The target is polyribonucleotide nucleotidyltransferase from an Erysipelotrichia bacterium.

Target sequence: MIMDIVREAKVGEDFEGEVVRVEDYGAFVRLFGEVDGLCHVSRLGWDYINKASDVVKVGDKLKVRVIEIDDHGKVKVSHREFEEKPADYVERPAKVEHTDRPDNFHKGPRKFHK

Starting minibinder sequence: SMTIEELYAEYKDDFDTLRDEMVRLQERVRRNGEYVEELIEKREEYERLMDEFFNRVLEILNAEDQ

Backbone model:
């Protein structure tokens, strides 16, 4: 008979976690119990960040969102969704293909007979 | 076996180059709107490289599972 309840993180879930470890490549954020989410440095803000210790330190509270759980159960999180995106942040336009007849849009010549 | 420090050393020069390029391209975009597509491409390249590095870090940590 199984008596224990095991809490598991879910993609899209938000936490206010605590930074428990900081490396150049990212931060480990305690979500609950002994479960840590890994937040790599490119997800700590919308702009360039050289290393995680430039923006966080051990003991900081950090809002994060679970973005992926890998095949080994490691949890990846992102913080930048909780910071204001710069007004001049440029990004690739999204394409919406919710219809039966997708638009066939090309902005440049296409090599057809290669 | 390779340490995370040794792994990061394999990527550091590329990270530094891409970061410098993104900073310069962002300045051009902010000033007059030029090079928007190139900035987007460099940012995507940087994020792909970081994700590749990060996945290899996770492989090392999983092999060291405590």
């Amino acid at each position: 008979m199984i008596m224990d309840i095991v809490r598991e993180a879910k993609v899209g879930e938000d936490f206010e976690g605590e930074v428990v470890r900081v490396e150049d490549y990212g931060a480990f954020v305690r979500l609950f119990g002994e479960v840590d989410g890994l937040c790599h440095v490119s997800r700590l803000g919308w702009d360039y960040i050289n290393k995680a210790s430039d923006v966080v330190k051990v003991g900081d509270k950090l809002k994060v969102r679970v973005i992926e759980i890998d095949d080994h159960g490691k949890v990846k999180v992102s913080h930048r969704e909780f910071e204001e995106k710069p007004a001049d942040y440029v990004e690739r336009p999204a394409k919406v293909e919710h219809t039966d007849r997708p638009d066939n849009f090309h902005k440049g010549p296409r090599k057809f007979h290669k | 076996s390779m340490t995370i420090e040794e792994l990061y050393a394999e990527y550091k020069d590329d990270f530094d180059t891409l970061r410098d390029e993104m900073v310069r391209l962002q300045e051009r975009v902010r000033r007059n709107g030029e090079y928007v597509e190139e900035l987007i491409e460099k940012r995507e390249e940087y994020e792909r490289l970081m994700d590749e590095f990060f996945n290899r870090v996770l492989e090392i940590l999983n092999a060291e599972d405590q």

All structures and outcomes here are computed predictions, not laboratory measurements.

## Round 1: I40->K

I40, on the binder's second helix, rests against the target's loop residues E91 and R92. What happens to binding when I40->K is introduced?

Prediction: Binding decreases. The variant's modelled pose is too uncertain to read contacts from. Lysine plausibly gives up compact hydrophobic packing while bringing a positive charge near target R92. The parent sequence keeps I40.

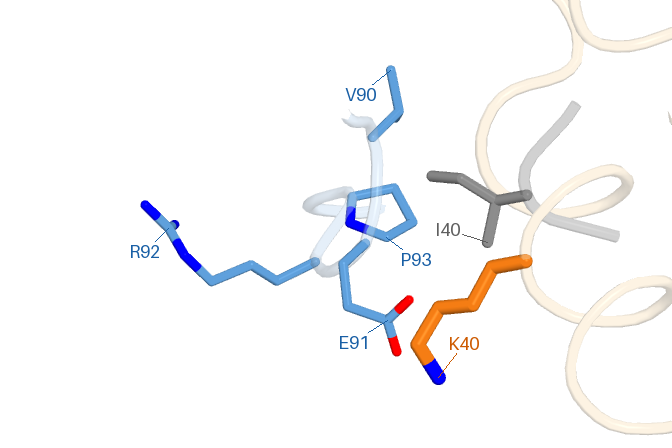
I40->K beside target V90, E91, R92 and P93, with the old side chain in gray, the new one in orange and target residues in blue. Dashes in these pictures mark polar contacts in a single prediction; only those that persist from model to model count as bonds in the text.

## Round 2: N62->D

Near the end of the second helix, binder N62 touches target H72 and K74. What is the binding outcome of N62->D?

Prediction: No meaningful shift. Aspartate keeps both contacts but puts a negative charge close to target D70. Any attraction to K74 may be cancelled by that repulsion. N62 stays.

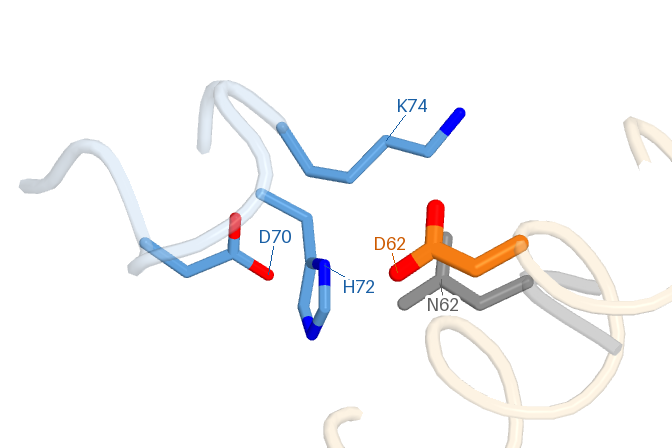
N62->D with target D70, H72 and K74.

## Round 3: I40->L

Binder I40 lies against target E91 and R92. Following I40->L, how does the binder compare with the parent sequence?

Prediction: It binds better. Leucine holds those contacts and also reaches target V90, although binder F54 loses touch with target K76. Leucine branches farther from the backbone than isoleucine, which probably fits it better to this loop. I40->L joins the parent sequence.

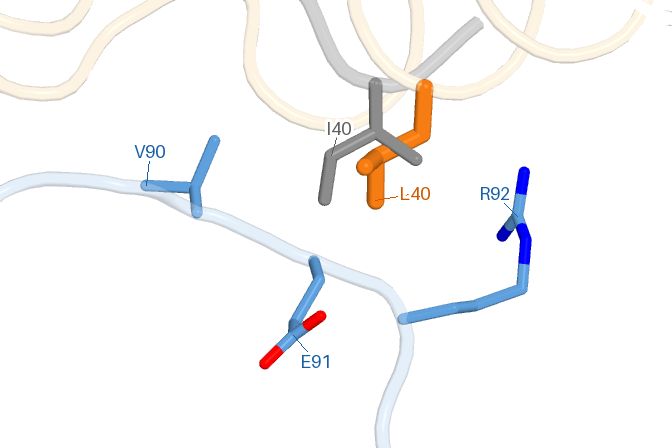
I40->L with target V90, E91 and R92.

## Round 4: F53->M

F53, on the binder's second helix, leans on the target's loop residue Y25. Should we expect F53->M to boost binding?

Prediction: No, expect a decline. Methionine still meets Y25, but a flexible chain is probably a poorer partner for the tyrosine than a flat, rigid ring. F53 stays.

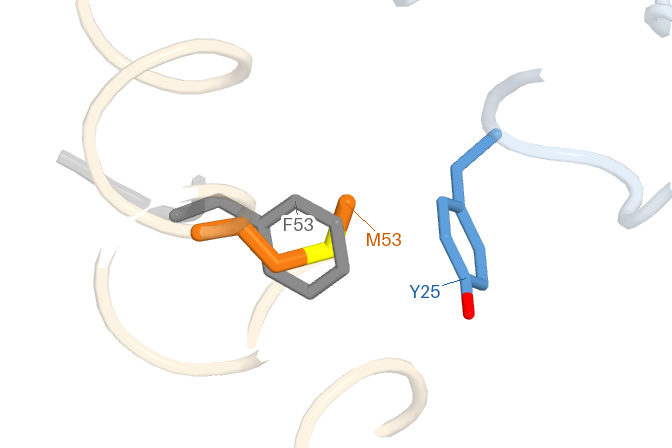
F53->M with target Y25.

## Round 5: L40->V

Binder L40 spans target V90, E91 and R92. What does L40->V do to binding?

Prediction: Binding decreases. Valine reaches only R92, and the salt bridge from binder E37 to that arginine disappears too. Valine is hydrophobic but seems too short to cover the loop. L40 remains.

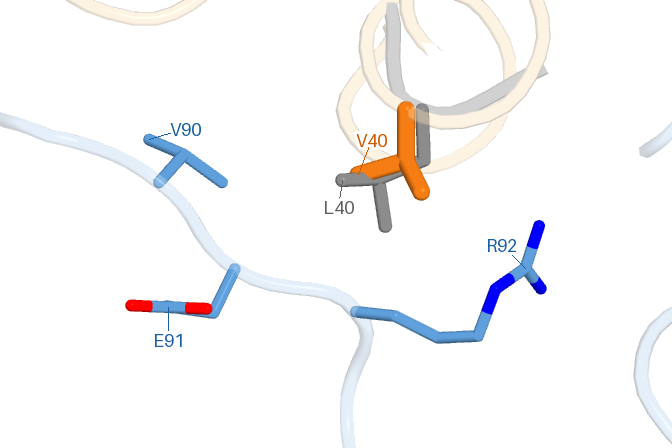
L40->V with target V90, E91 and R92, the old binder overlaid on the new pose.

## Round 6: F54->S

On the second helix, binder F54 contacts target Y25, L38, C39 and H40. What is the outcome for binding of F54->S?

Prediction: An improvement. Serine only grazes target L38, H40 and K76, so the contacts alone don't explain the gain. Perhaps the bulky ring crowds the target's strands, and a small residue lets the helix settle more comfortably. F54->S is carried forward.

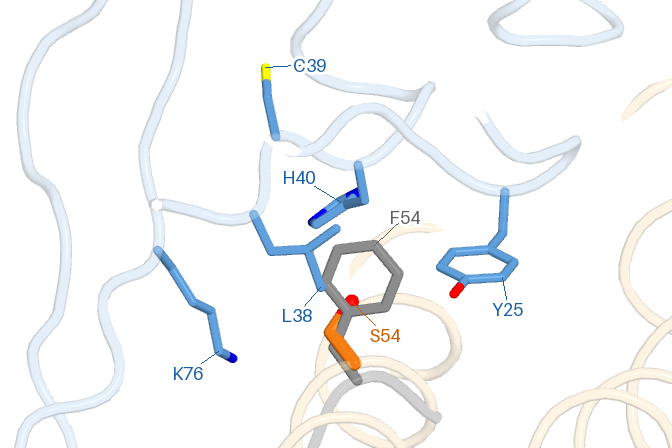
F54->S with target Y25, L38, C39, H40 and K76.

## Round 7: D51->F

D51, on the binder's second helix, forms a hydrogen bond to target H40 and salt bridges with target R43 and K76. After D51->F, how does binding compare with that of the parent sequence?

Prediction: It is comparable. Phenylalanine lies against target I67, E68 and K76, with a backbone hydrogen bond to K76, and binder V57 picks up target L38. The new packing may roughly repay the lost polar interactions. D51 is kept.

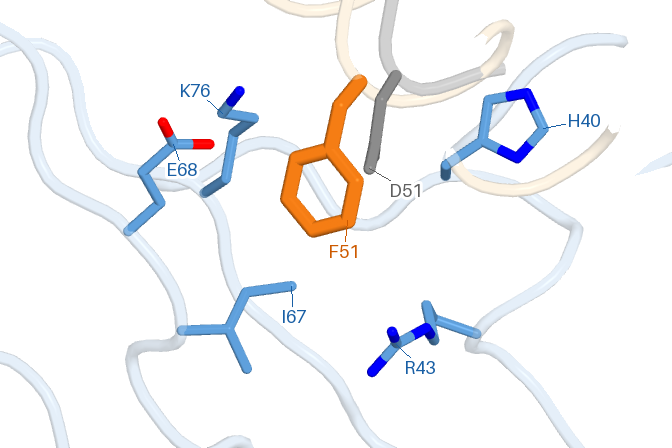
D51->F with target H40, R43, I67, E68 and K76.

## Round 8: N55->W

One helical turn along, binder N55 is hydrogen-bonded to target K76. Is N55->W likely to strengthen binding?

Prediction: No, a decline is expected. Tryptophan trades that bond for contact with target E68 and D70, and binder R30 stops packing against target D88. A large, mostly nonpolar ring probably suits this charged patch less well than a small amide does. N55 stays.

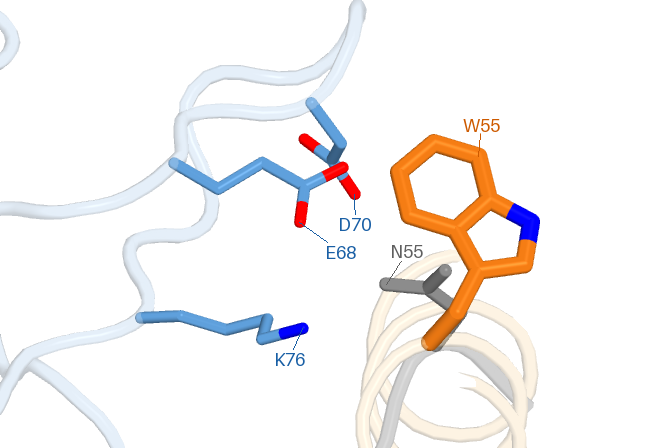
N55->W with target E68, D70 and K76.

## Round 9: Q26->M

Q26, on the binder's first helix, just brushes target D88. What happens to binding with Q26->M?

Prediction: Binding stays put. Methionine finds no lasting partner on the target. Elsewhere, binder V57 gains contact with target L38 while binder V36 loses target V90. Position 26 seems too peripheral for this swap to matter, and the parent sequence keeps glutamine.

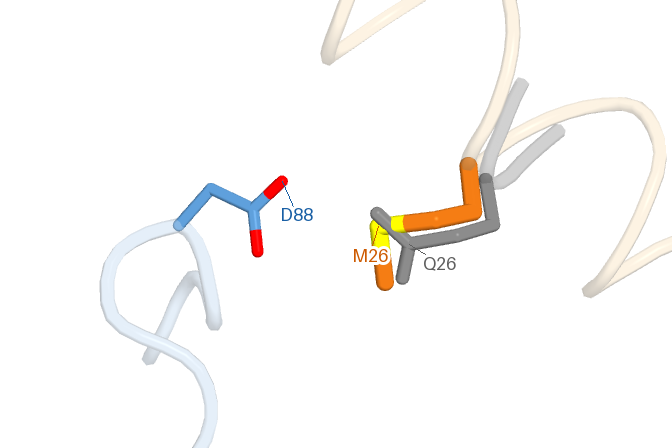
Q26->M with target D88.

## Round 10: L58->F

From the second helix, binder L58 presses against the target's strand residues L38, K74 and K76. What binding outcome follows from L58->F?

Prediction: An improvement. Phenylalanine retains those neighbors and adds target D70 and V75. Binder N62 also gains a hydrogen bond to target K74, though binder R30 loses its packing against target D88. The broader ring likely covers more of the strand surface, including the lysines' nonpolar stems. L58->F enters the parent sequence.

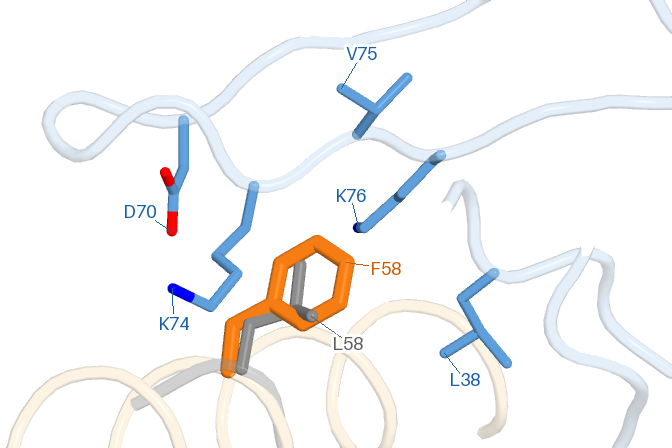
L58->F with target L38, D70, K74, V75 and K76, the old binder overlaid on the new pose.

## Round 11: F53->L

Binder F53 sits against target Y25. Following F53->L, how does the binder measure up to the parent sequence?

Prediction: It binds worse. Leucine still touches Y25, as methionine does in round 4. Together, these results suggest that a hydrophobic side chain is not enough, and that the ring's size and flat face matter. F53 is retained.

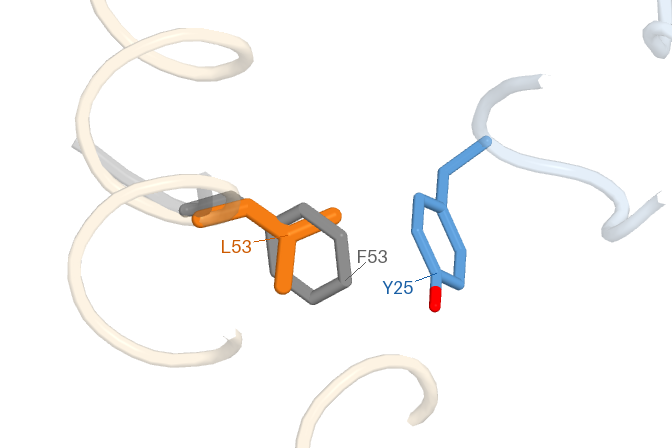
F53->L with target Y25.

## Round 12: E41->T

E41, on the binder's second helix, makes only glancing contact with target R92. Should we expect a boost from E41->T?

Prediction: No, expect about the same binding. Threonine skims target R92 and F105, and binder E5 ends up near the similarly charged target E23. Neither side chain at position 41 engages the target firmly, which may explain the indifference. E41 stays.

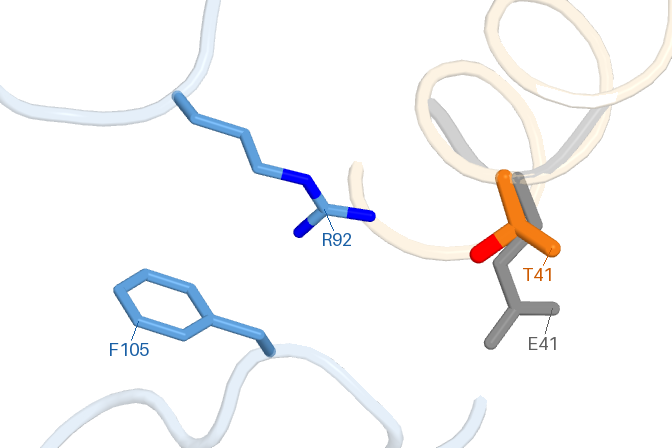
E41->T with target R92 and F105, the old binder overlaid on the new pose.

## Round 13: S54->F

Binder S54 lightly touches target L38, H40 and K76. How does binding respond to S54->F?

Prediction: Binding decreases. The ring presses on target L38, C39, H40 and K76, but binder N62 loses its hydrogen bond to target K74. This agrees with round 6, now with F58 present: bulk at position 54 adds contact, yet may disturb how the rest of the helix sits. S54 remains.

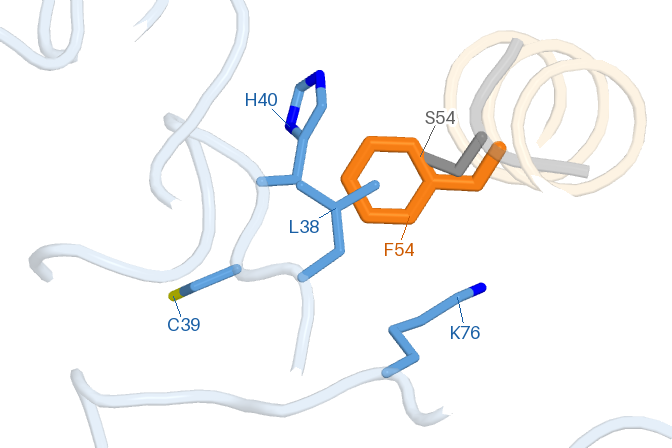
S54->F with target L38, C39, H40 and K76.

## Round 14: D14->G

D14, on the binder's first helix, has no consistent contact with the target. What is the binding outcome of D14->G?

Prediction: No meaningful shift. Glycine doesn't engage the target either. Binder S54 settles against target K76, while binder V36 slips off target V90. Glycine generally destabilizes helices, but any such cost is not apparent here. The parent sequence keeps D14.

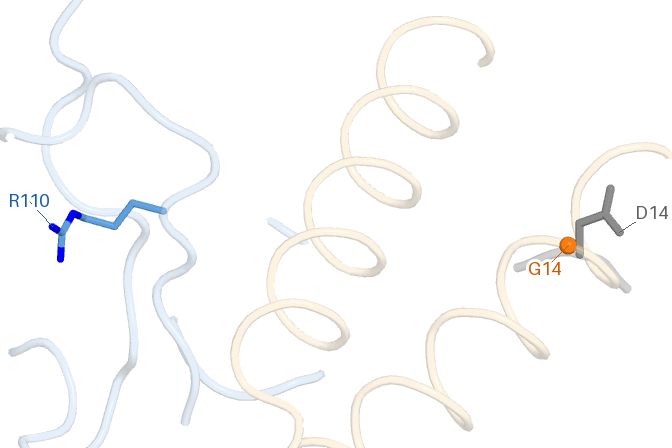
D14->G with target R110.

## Round 15: F53->Y

The ring of binder F53 rests on target Y25. With F53->Y, how does the binder compare with the parent sequence?

Prediction: It binds far worse. Tyrosine still contacts Y25, and binder S54 gains packing against target K76, so the contacts don't account for so large a drop. The added hydroxyl may be crowded, or buried without a hydrogen-bond partner. With methionine and leucine also falling short, the site appears to prefer a ring that is fully nonpolar. F53 stays.

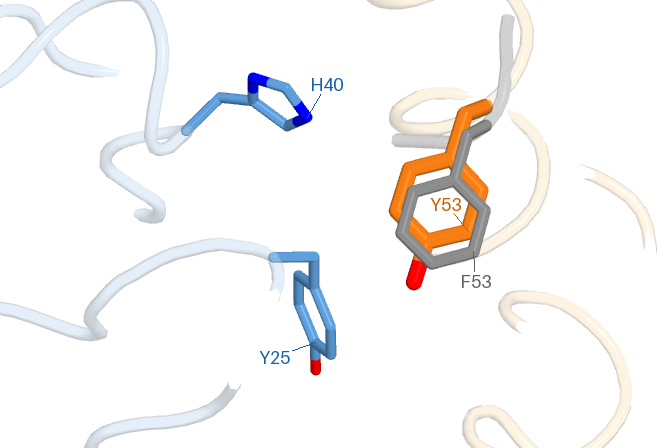
F53->Y with target Y25 and H40.

## Round 16: V57->I

In the parent sequence, V57 on the second helix makes no sustained contact with the target. Should V57->I be expected to boost binding?

Prediction: Yes, a boost is likely. Isoleucine reaches target Y25, although binder L61 loses contact with target F28. The extra carbon probably extends the hydrophobic patch that binder F53 forms against the tyrosine. V57->I is carried forward.

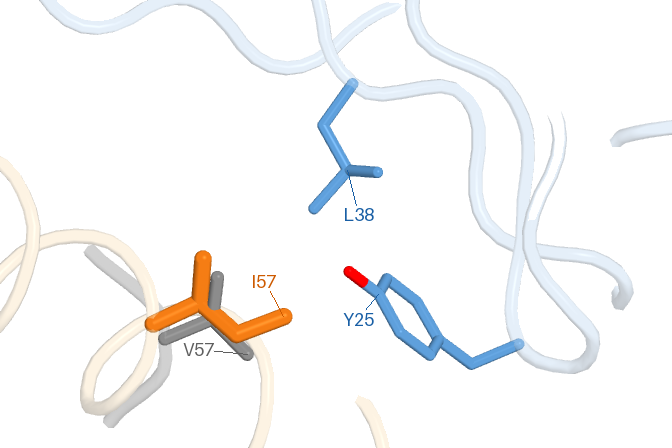
V57->I with target Y25 and L38.

## Round 17: M50->E

M50, on the binder's second helix, lies against target H40 and S42. What happens to binding when M50->E goes in?

Prediction: Binding holds steady. Glutamate keeps the H40 contact, hydrogen-bonds to S42 and forms a salt bridge with target R43. Binder F15 also meets target H40, and binder R19 gains contact with target Y48 and a hydrogen bond to the backbone of target I49. The cost of stripping water from a charged group may offset these gains. M50 is kept.

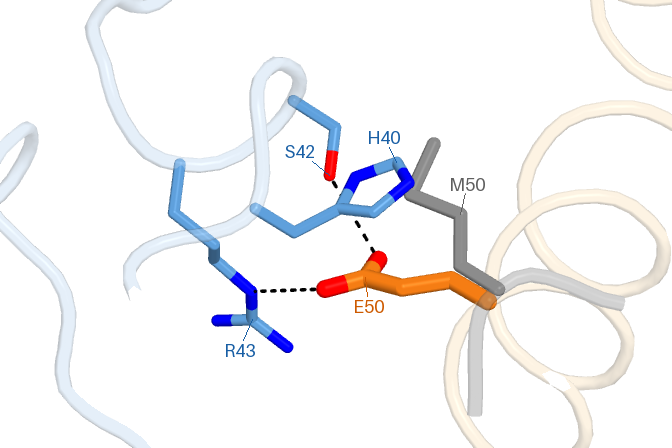
M50->E with target H40, S42 and R43.

## The final design

The best design carries I40->L/F54->S/V57->I/L58->F. It is predicted to bind far better than the starting design, and its interface is modelled with confidence.

Final sequence: SMTIEELYAEYKDDFDTLRDEMVRLQERVRRNGEYVEELLEKREEYERLMDEFSNRIFEILNAEDQ

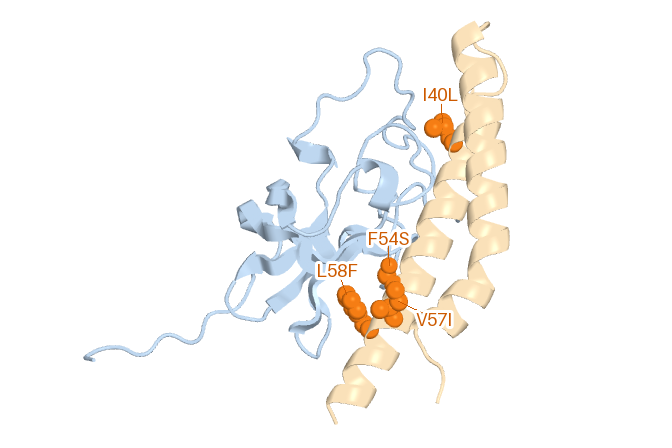
The whole final complex, with the target in pale blue, the binder in pale orange and the side chains that differ from the start as orange spheres.

## What this target wants

In the predictions, the binder's second helix carries most of the interface. Against the target loop from V90 to R92, they favor leucine at position 40 over isoleucine, the shorter valine or the charged lysine. Around it, binder E37 and E44 form salt bridges with target R92, and binder R43 hydrogen-bonds to target Y89 and the V90 backbone, though no round tests those residues.

At target Y25, the predictions favor a nonpolar cluster, with phenylalanine at binder position 53 and isoleucine at 57, joined by the untested I4 and Y8 from the first helix. Over the target strands bearing L38 and K74 to K76, they favor a small serine at 54, a broad phenylalanine at 58 and a hydrogen-bonding asparagine at 55.

The predictions argue against methionine, leucine and especially tyrosine at binder position 53, and against phenylalanine at 54 or tryptophan at 55. The swaps tried at 14, 26, 41, 50, 51 and 62 make little computed difference, even where they add a salt bridge or new packing. What the predictions favor is well-fitted hydrophobic side chains at 40, 53, 57 and 58, with room left at 54.